Mutations in a minibinder against a bacterial ChrR-like cupin

A tryptophan in a loop, followed closely by several acidic residues, marks the site studied here on a bacterial ChrR-like cupin domain-containing protein. Neighboring strands add both hydrophobic and charged side chains. The binder is an 81-residue helical miniprotein that meets this surface with its second and third helices. Every structure and outcome below comes from prediction, and none has been measured.

Target sequence: MTITEHPGYEWTSVAETPVREIFPGIRVRLLWSGENGAKAAVLEMDPETSWEGIDEHSPGPEEVFVVSGTFNDGFRDYPAGSFIHAPAGSSHVPQSTTGCTLFLFYPEG

Starting binder sequence: SLSPEGAKREMEGFVEELKRALAEPGVDAVAAQREQYRKLAEVAAEVPDTPDMRAFTNKMQAKLSKALKDHVWEMLAKDNQ

Predicted starting complex, target first:
């Protein structure tokens, strides 16, 4: 069996992906967009930063993987290697003492 | 002092002000969100601290953050094109 094509494959790298600051010291990159509002992103938080407000997950859930550092959602610390499923309609306050990098997936936007 | 109903109306107005500001070309989105968040906090401090007012204030804070987040997603989508 031989694989000779990458039908439908898309790729990028964090270094080549445009970045926007959402709050001072907190940046987001959009890696991929799919159907029905689906998207994959990377969020970077500098040390001693916090979301300026309440982050609510809508319309769908948020899947989070902590790539590096320690993420805190206002409830607990999540070290690198942590996976978090945040249900649609849930809320938290993202923050990080150490700084962190998160992979984010929004299957429904 | 501000009535609960009046405070809620003002807070809803801050969300709408942010959405209008974010629609303007060249907006400083972080500064715009911070201004509305500051106004919201000031109004919240002028009303009795009741469970109803806390829940409403939290709801408005979430709406401000979502307006900013949606704006950033839209800009990133354009940047990627």
């Amino acid at each position: 069996m031989t694989i000779t094509e990458h039908p439908g494959y898309e790729w990028t790298s964090v270094a080549e992906t445009p970045v926007r600051e959402i709050f001072p010291g907190i940046r987001v990159r959009l890696l991929w967009s799919g159907e029905n509002g689906a998207k994959a992103a990377v969020l970077e938080m500098d040390p001693e930063t916090s979301w300026e407000g309440i982050d609510e997950h809508s319309p769908g859930p948020e899947e989070v993987f902590v790539v590096s550092g320690t993420f805190n959602d206002g409830f607990r610390d999540y070290p690198a290697g942590s996976f978090i499923h945040a249900p649609a309609g849930s809320s938290h306050v993202p923050q990080s003492t150490t700084g962190c990098t998160l992979f984010l997936f929004y299957p429904e936007g | 002092s501000l009535s609960p109903e009046g405070a809620k109306r003002e807070m809803e107005g801050f969300v709408e002000e942010l959405k209008r500001a974010l629609a303007e070309p060249g907006v400083d989105a972080v500064a715009a969100q911070r201004e509305q968040y500051r106004k919201l906090a000031e109004v919240a401090a002028e009303v009795p601290d009741t469970p109803d007012m806390r829940a409403f204030t939290n709801k408005m804070q979430a709406k401000l953050s979502k307006a900013l987040k949606d704006h950033v997603w839209e800009m990133l989508a354009k940047d990627n094109q």

Each variant is built on and compared with the reference, the best design so far, which is initially the starting binder.

The first variant changes lysine 66 to leucine and tryptophan 73 to glutamine, and it ranks far worse. Trp73, on helix 3, lies against target Val28, Leu30, Lys39, Ala41 and Tyr106, whereas glutamine reaches only Lys39. Leu66 also loses most of the contact with target Ser58. Uncovering the largely hydrophobic patch is the likelier cause, although the mutations are not separated.

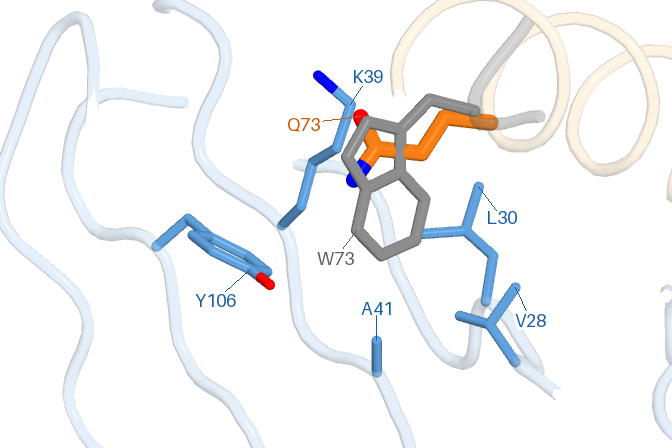
Tryptophan 73 to glutamine near target Val28, Leu30, Lys39 and Tyr106, with the old side chain gray, the new one orange and target residues blue. These views use one predicted model apiece and draw its polar contacts as dashes; the text counts only contacts that most of the models share.

Mutating leucine 76 to threonine is expected to hurt. This helix 3 leucine spans target Val19, Arg20, Val28 and Leu30, while threonine retains only Arg20. It is probably too short and polar to cover that surface.

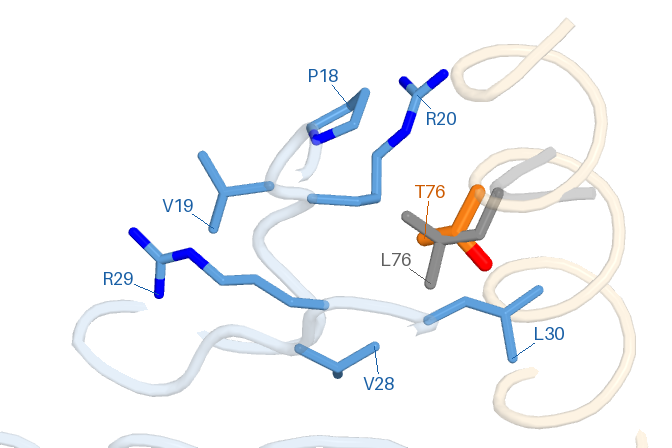
Leucine 76 to threonine, with target Val19, Arg20, Val28 and Leu30.

On helix 2, tyrosine 37 to arginine ranks better and becomes the reference. The tyrosine rests on target Gly53; arginine instead lies along Glu52 and hydrogen bonds to its backbone, while binder Gln33 loses its own bond there. A positive side chain plausibly suits this acidic loop, though Arg37 forms no salt bridge.

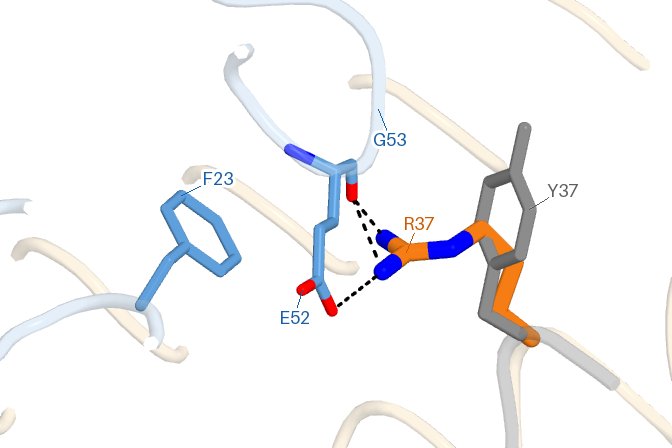
Tyrosine 37 to arginine beside target Glu52 and Gly53.

Combining arginine 34 to glycine with lysine 69 to tyrosine is strongly disfavored by the calculation. Glycine, on helix 2, gives up contact with target Pro24 and a salt bridge to Glu52. Tyr69, on helix 3, still touches target Ile22 and Trp51 and adds a hydrogen bond to Tyr106, but the salt bridge to Asp55 is gone. The lost charge pairs may explain the result, and glycine may also loosen its helix.

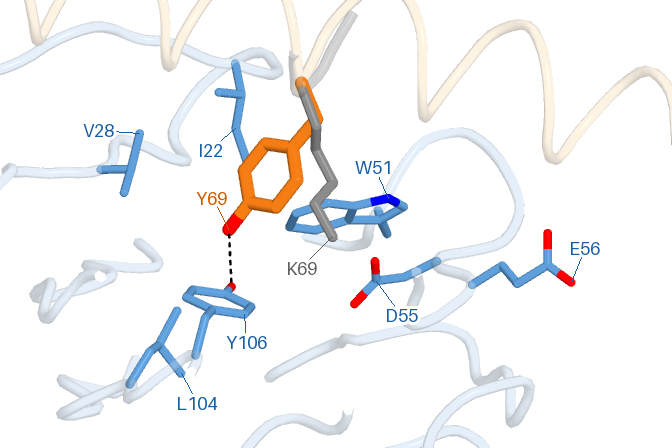
Lysine 69 to tyrosine among target Ile22, Trp51, Asp55 and Tyr106.

A variant with alanine 62 to tyrosine and asparagine 80 to methionine, both on helix 3, ranks worse. Position 62 leaves target Ile54 and hydrogen bonds to Glu56. Methionine touches target Pro18, Leu30 and Leu31 but cannot keep the asparagine's hydrogen bond to the Leu30 backbone. Either exchange could be responsible.

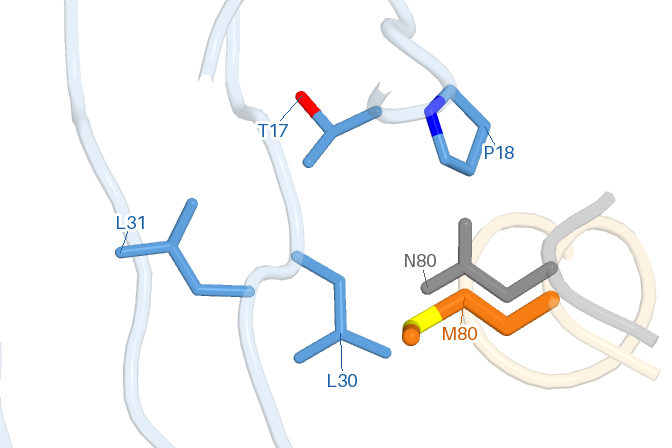
Asparagine 80 to methionine, with target Pro18, Leu30 and Leu31.

Near the end of helix 3, aspartate 79 to tyrosine is predicted to be deleterious. Both side chains touch target Pro18, but only aspartate forms a salt bridge with Arg20, which suggests that its charge matters.

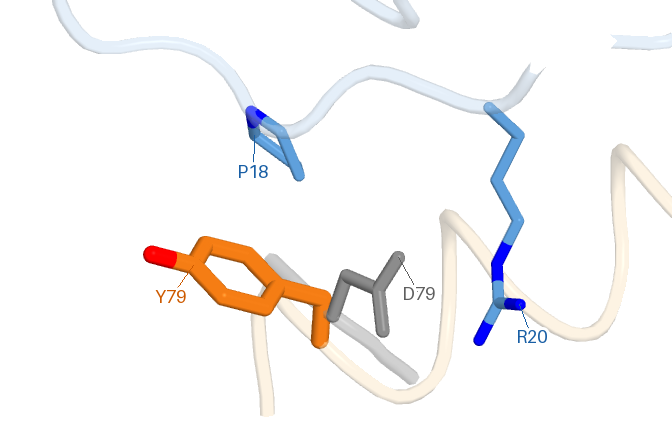
Aspartate 79 to tyrosine beside target Pro18 and Arg20.

Changing aspartate 79 to isoleucine also ranks worse. Again the contact with target Pro18 survives and the bridge to Arg20 disappears. Neither aromatic nor aliphatic bulk seems to replace the charge pair.

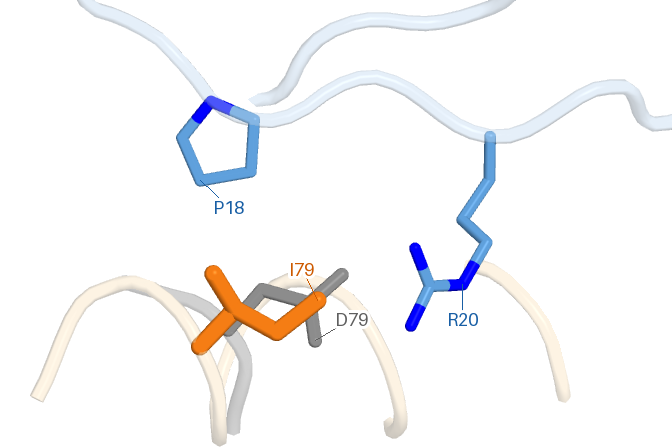
Aspartate 79 to isoleucine beside target Pro18 and Arg20.

Earlier in helix 3, asparagine 58 to glutamate is predicted to be neutral and is not kept. Either residue leans on target Ile54, and the added charge finds no partner.

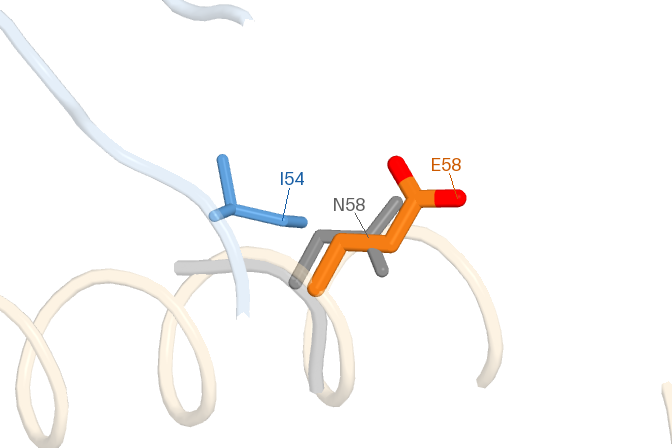
Asparagine 58 to glutamate, with target Ile54.

Mutating lysine 69 to histidine is expected to hurt considerably. Lysine lays its hydrocarbon stem against target Ile22 and Trp51 and pairs its charged tip with Asp55. The shorter, mostly uncharged histidine only grazes the target, and binder Asn58 and Ala62 lose contact with target Ile54. The position appears to need reach together with positive charge.

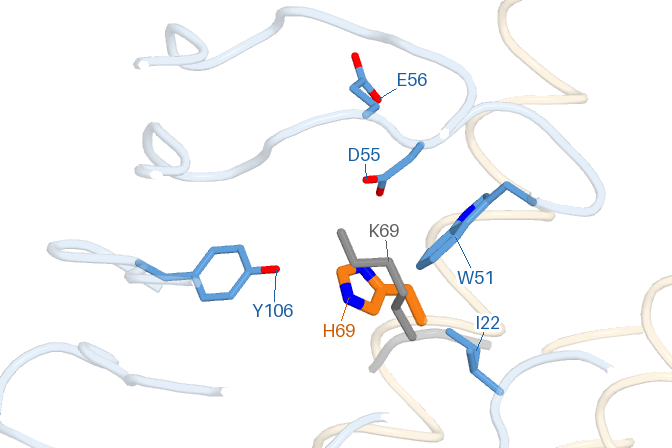
Lysine 69 to histidine among target Ile22, Trp51, Asp55 and Tyr106.

On binder helix 2, valine 30 to leucine is favored by the calculation and carried forward. Valine touches target Pro24, and the longer leucine reaches Phe23 as well. The extra hydrophobic contact presumably outweighs the loss of the hydrogen bond from binder Arg37 to the target Glu52 backbone.

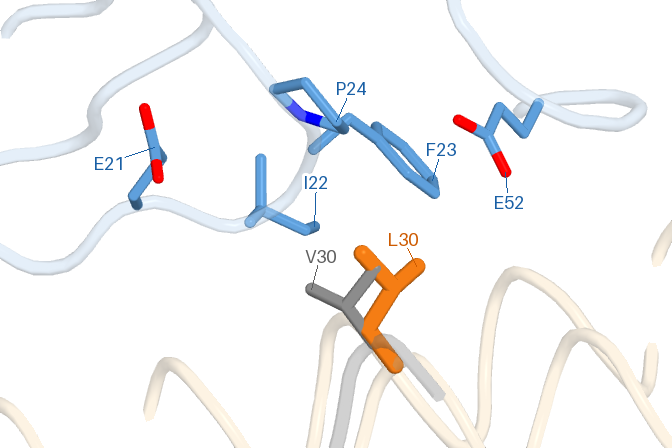
Valine 30 to leucine near target Phe23 and Pro24.

Changing leucine 68 to aspartate ranks worse. From helix 3, leucine covers target Ile22 and Phe23, which aspartate hardly reaches. A short, charged side chain is likely a poor match for these nonpolar residues.

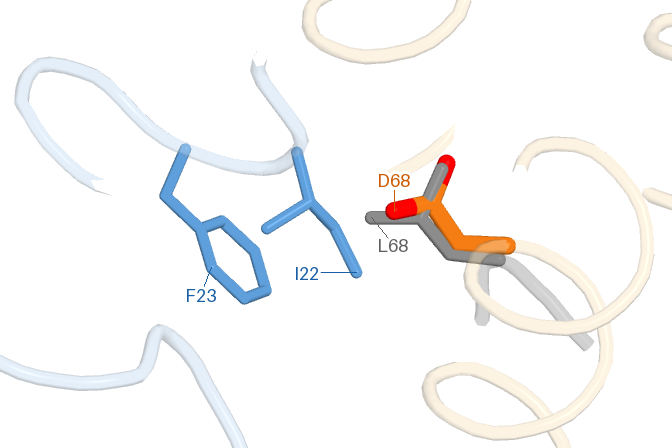
Leucine 68 to aspartate, with target Ile22 and Phe23.

On the same helix, glutamine 61 to aspartate is predicted to be beneficial and joins the reference. Glutamine only brushes target Ile54, and aspartate makes similarly faint contact with Gly53 and Ile54, while binder Ser65 loses a hydrogen bond to the Ile54 backbone. The contacts do not explain the gain.

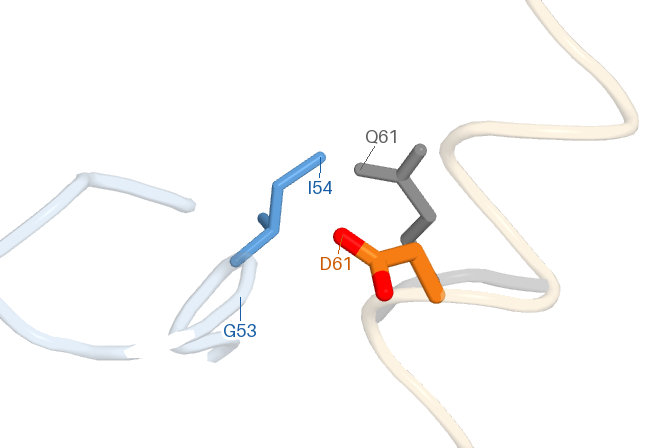
Glutamine 61 to aspartate near target Gly53 and Ile54.

With alanine 62 to tryptophan, the design ranks far worse. Tryptophan keeps the alanine's contact with target Ile54 and adds Glu56, so lost contacts are not the explanation. A large ring may crowd this part of the interface, which would also fit the earlier variant containing Tyr62.

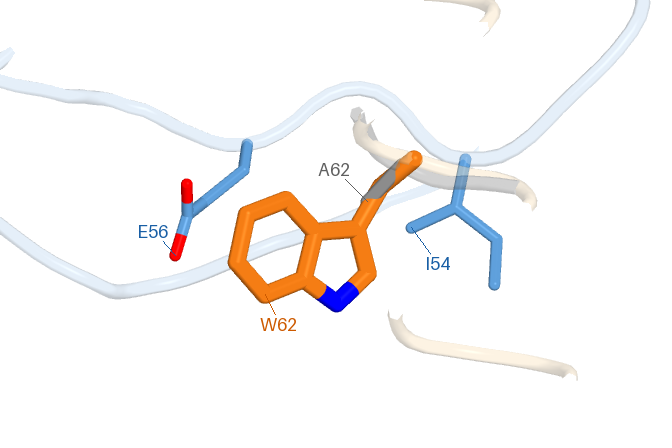
Alanine 62 to tryptophan beside target Ile54 and Glu56.

Mutating lysine 66 to threonine leaves the ranking about level, and the reference stands. Lysine touches target Ser58 and hydrogen bonds to its backbone, whereas threonine merely skims Glu56. The Ser58 contact therefore looks dispensable, pointing further toward position 73 as the problem in the first variant.

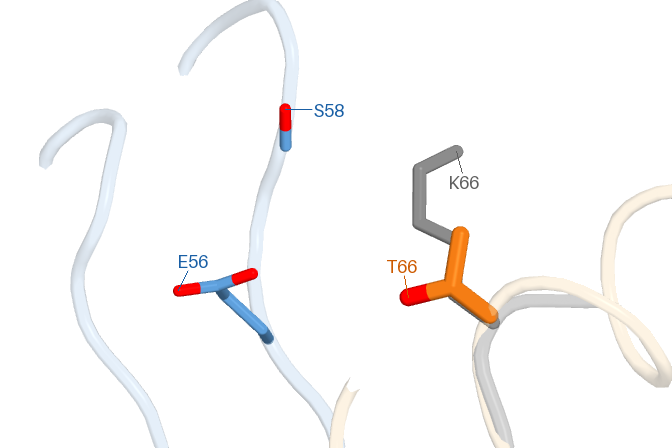
Lysine 66 to threonine, with target Glu56 and Ser58.

Changing alanine 62 to glutamate is predicted to be neutral, so alanine stays. Glutamate keeps contact with target Ile54, adds Glu56 and hydrogen bonds to Ser91, without net benefit. A flexible side chain seems easier to accommodate here than an aromatic ring.

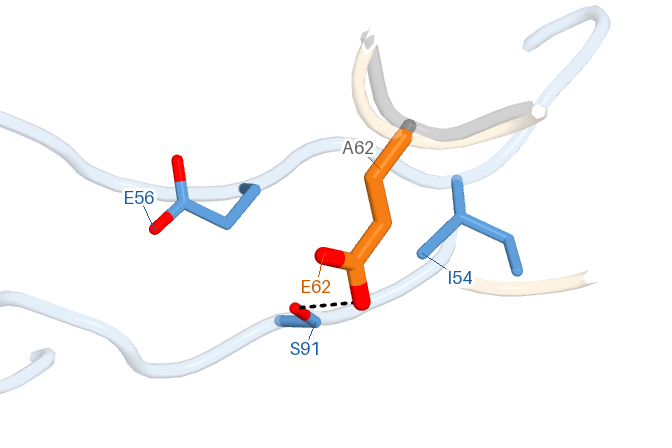
Alanine 62 to glutamate near target Ile54, Glu56 and Ser91.

Together, serine 65 to threonine and tryptophan 73 to phenylalanine rank better, and both enter the reference. Position 65, midway along helix 3, trades a hydrogen bond to the target Glu52 backbone for packing against Gly53 and Ile54. Phenylalanine covers the same target residues as tryptophan. Elsewhere, binder Asp61 gains a hydrogen bond to the target Ile54 backbone, and binder Lys69 gains a salt bridge to target Glu62 and a hydrogen bond to Tyr106. The helix may sit more snugly, but neither mutation can be credited alone.

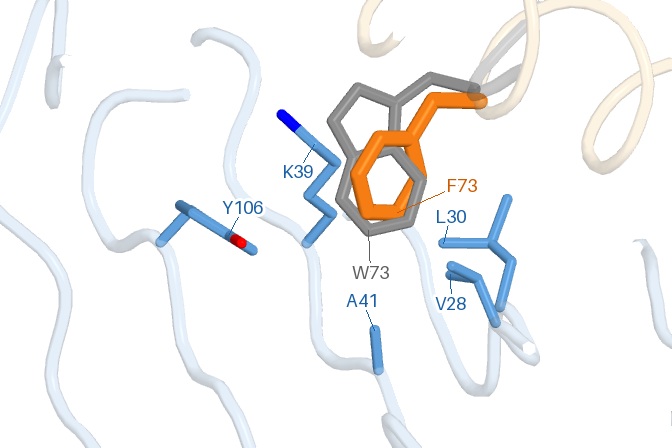
Tryptophan 73 to phenylalanine among target Val28, Leu30, Lys39, Ala41 and Tyr106.

Mutating leucine 76 to lysine is strongly disfavored by the calculation. In the reference, leucine contacts target Pro18 through Arg20 and Val28 through Leu30; lysine keeps only a glancing contact with Arg20. As with threonine, hydrophobic coverage is lost, and placing a positive charge near an arginine may add to the cost.

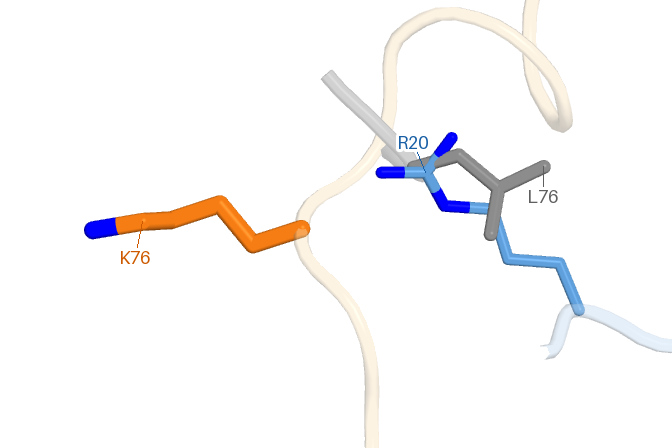
Leucine 76 to lysine near target Arg20, with the old binder superimposed on the new pose.

The best design overall carries valine 30 to leucine, tyrosine 37 to arginine, glutamine 61 to aspartate, serine 65 to threonine and tryptophan 73 to phenylalanine. It ranks far better than the start, and its interface is predicted with confidence.

Final binder sequence: SLSPEGAKREMEGFVEELKRALAEPGVDALAAQREQRRKLAEVAAEVPDTPDMRAFTNKMDAKLTKALKDHVFEMLAKDNQ

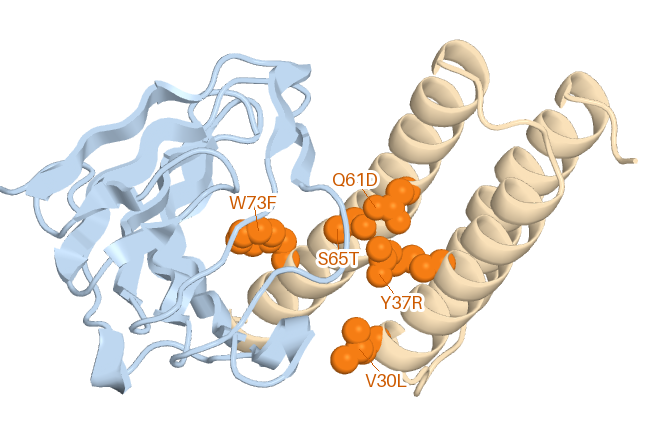
The final complex, with the target pale blue, the binder pale orange and side chains that differ from the start as orange spheres.

The predictions favor a binder whose third helix presents a hydrophobic face to the target's strands. That means an aromatic residue at 73 and leucine at 76 over target Val28 and Leu30, and leucine at 68 against target Ile22 and Phe23. From helix 2, the binder's own Leu30 extends the coverage across target Phe23 and Pro24.

Around that face, they favor complementary charges: binder Lys69 reaching target Asp55 and Glu62, binder Asp79 pairing with target Arg20, and binder Arg37 beside target Glu52. Binder Arg34 and Thr65 may contribute too, though neither is varied alone, and Asp61 is favored for unclear reasons. Binder positions 58 and 66 each tolerate a polar substitution.

The changes to avoid, by these calculations, are polar or charged residues on the hydrophobic face, aromatic bulk at binder position 62, and replacements at 69 or 79 that give up a salt bridge, even when they preserve the packing.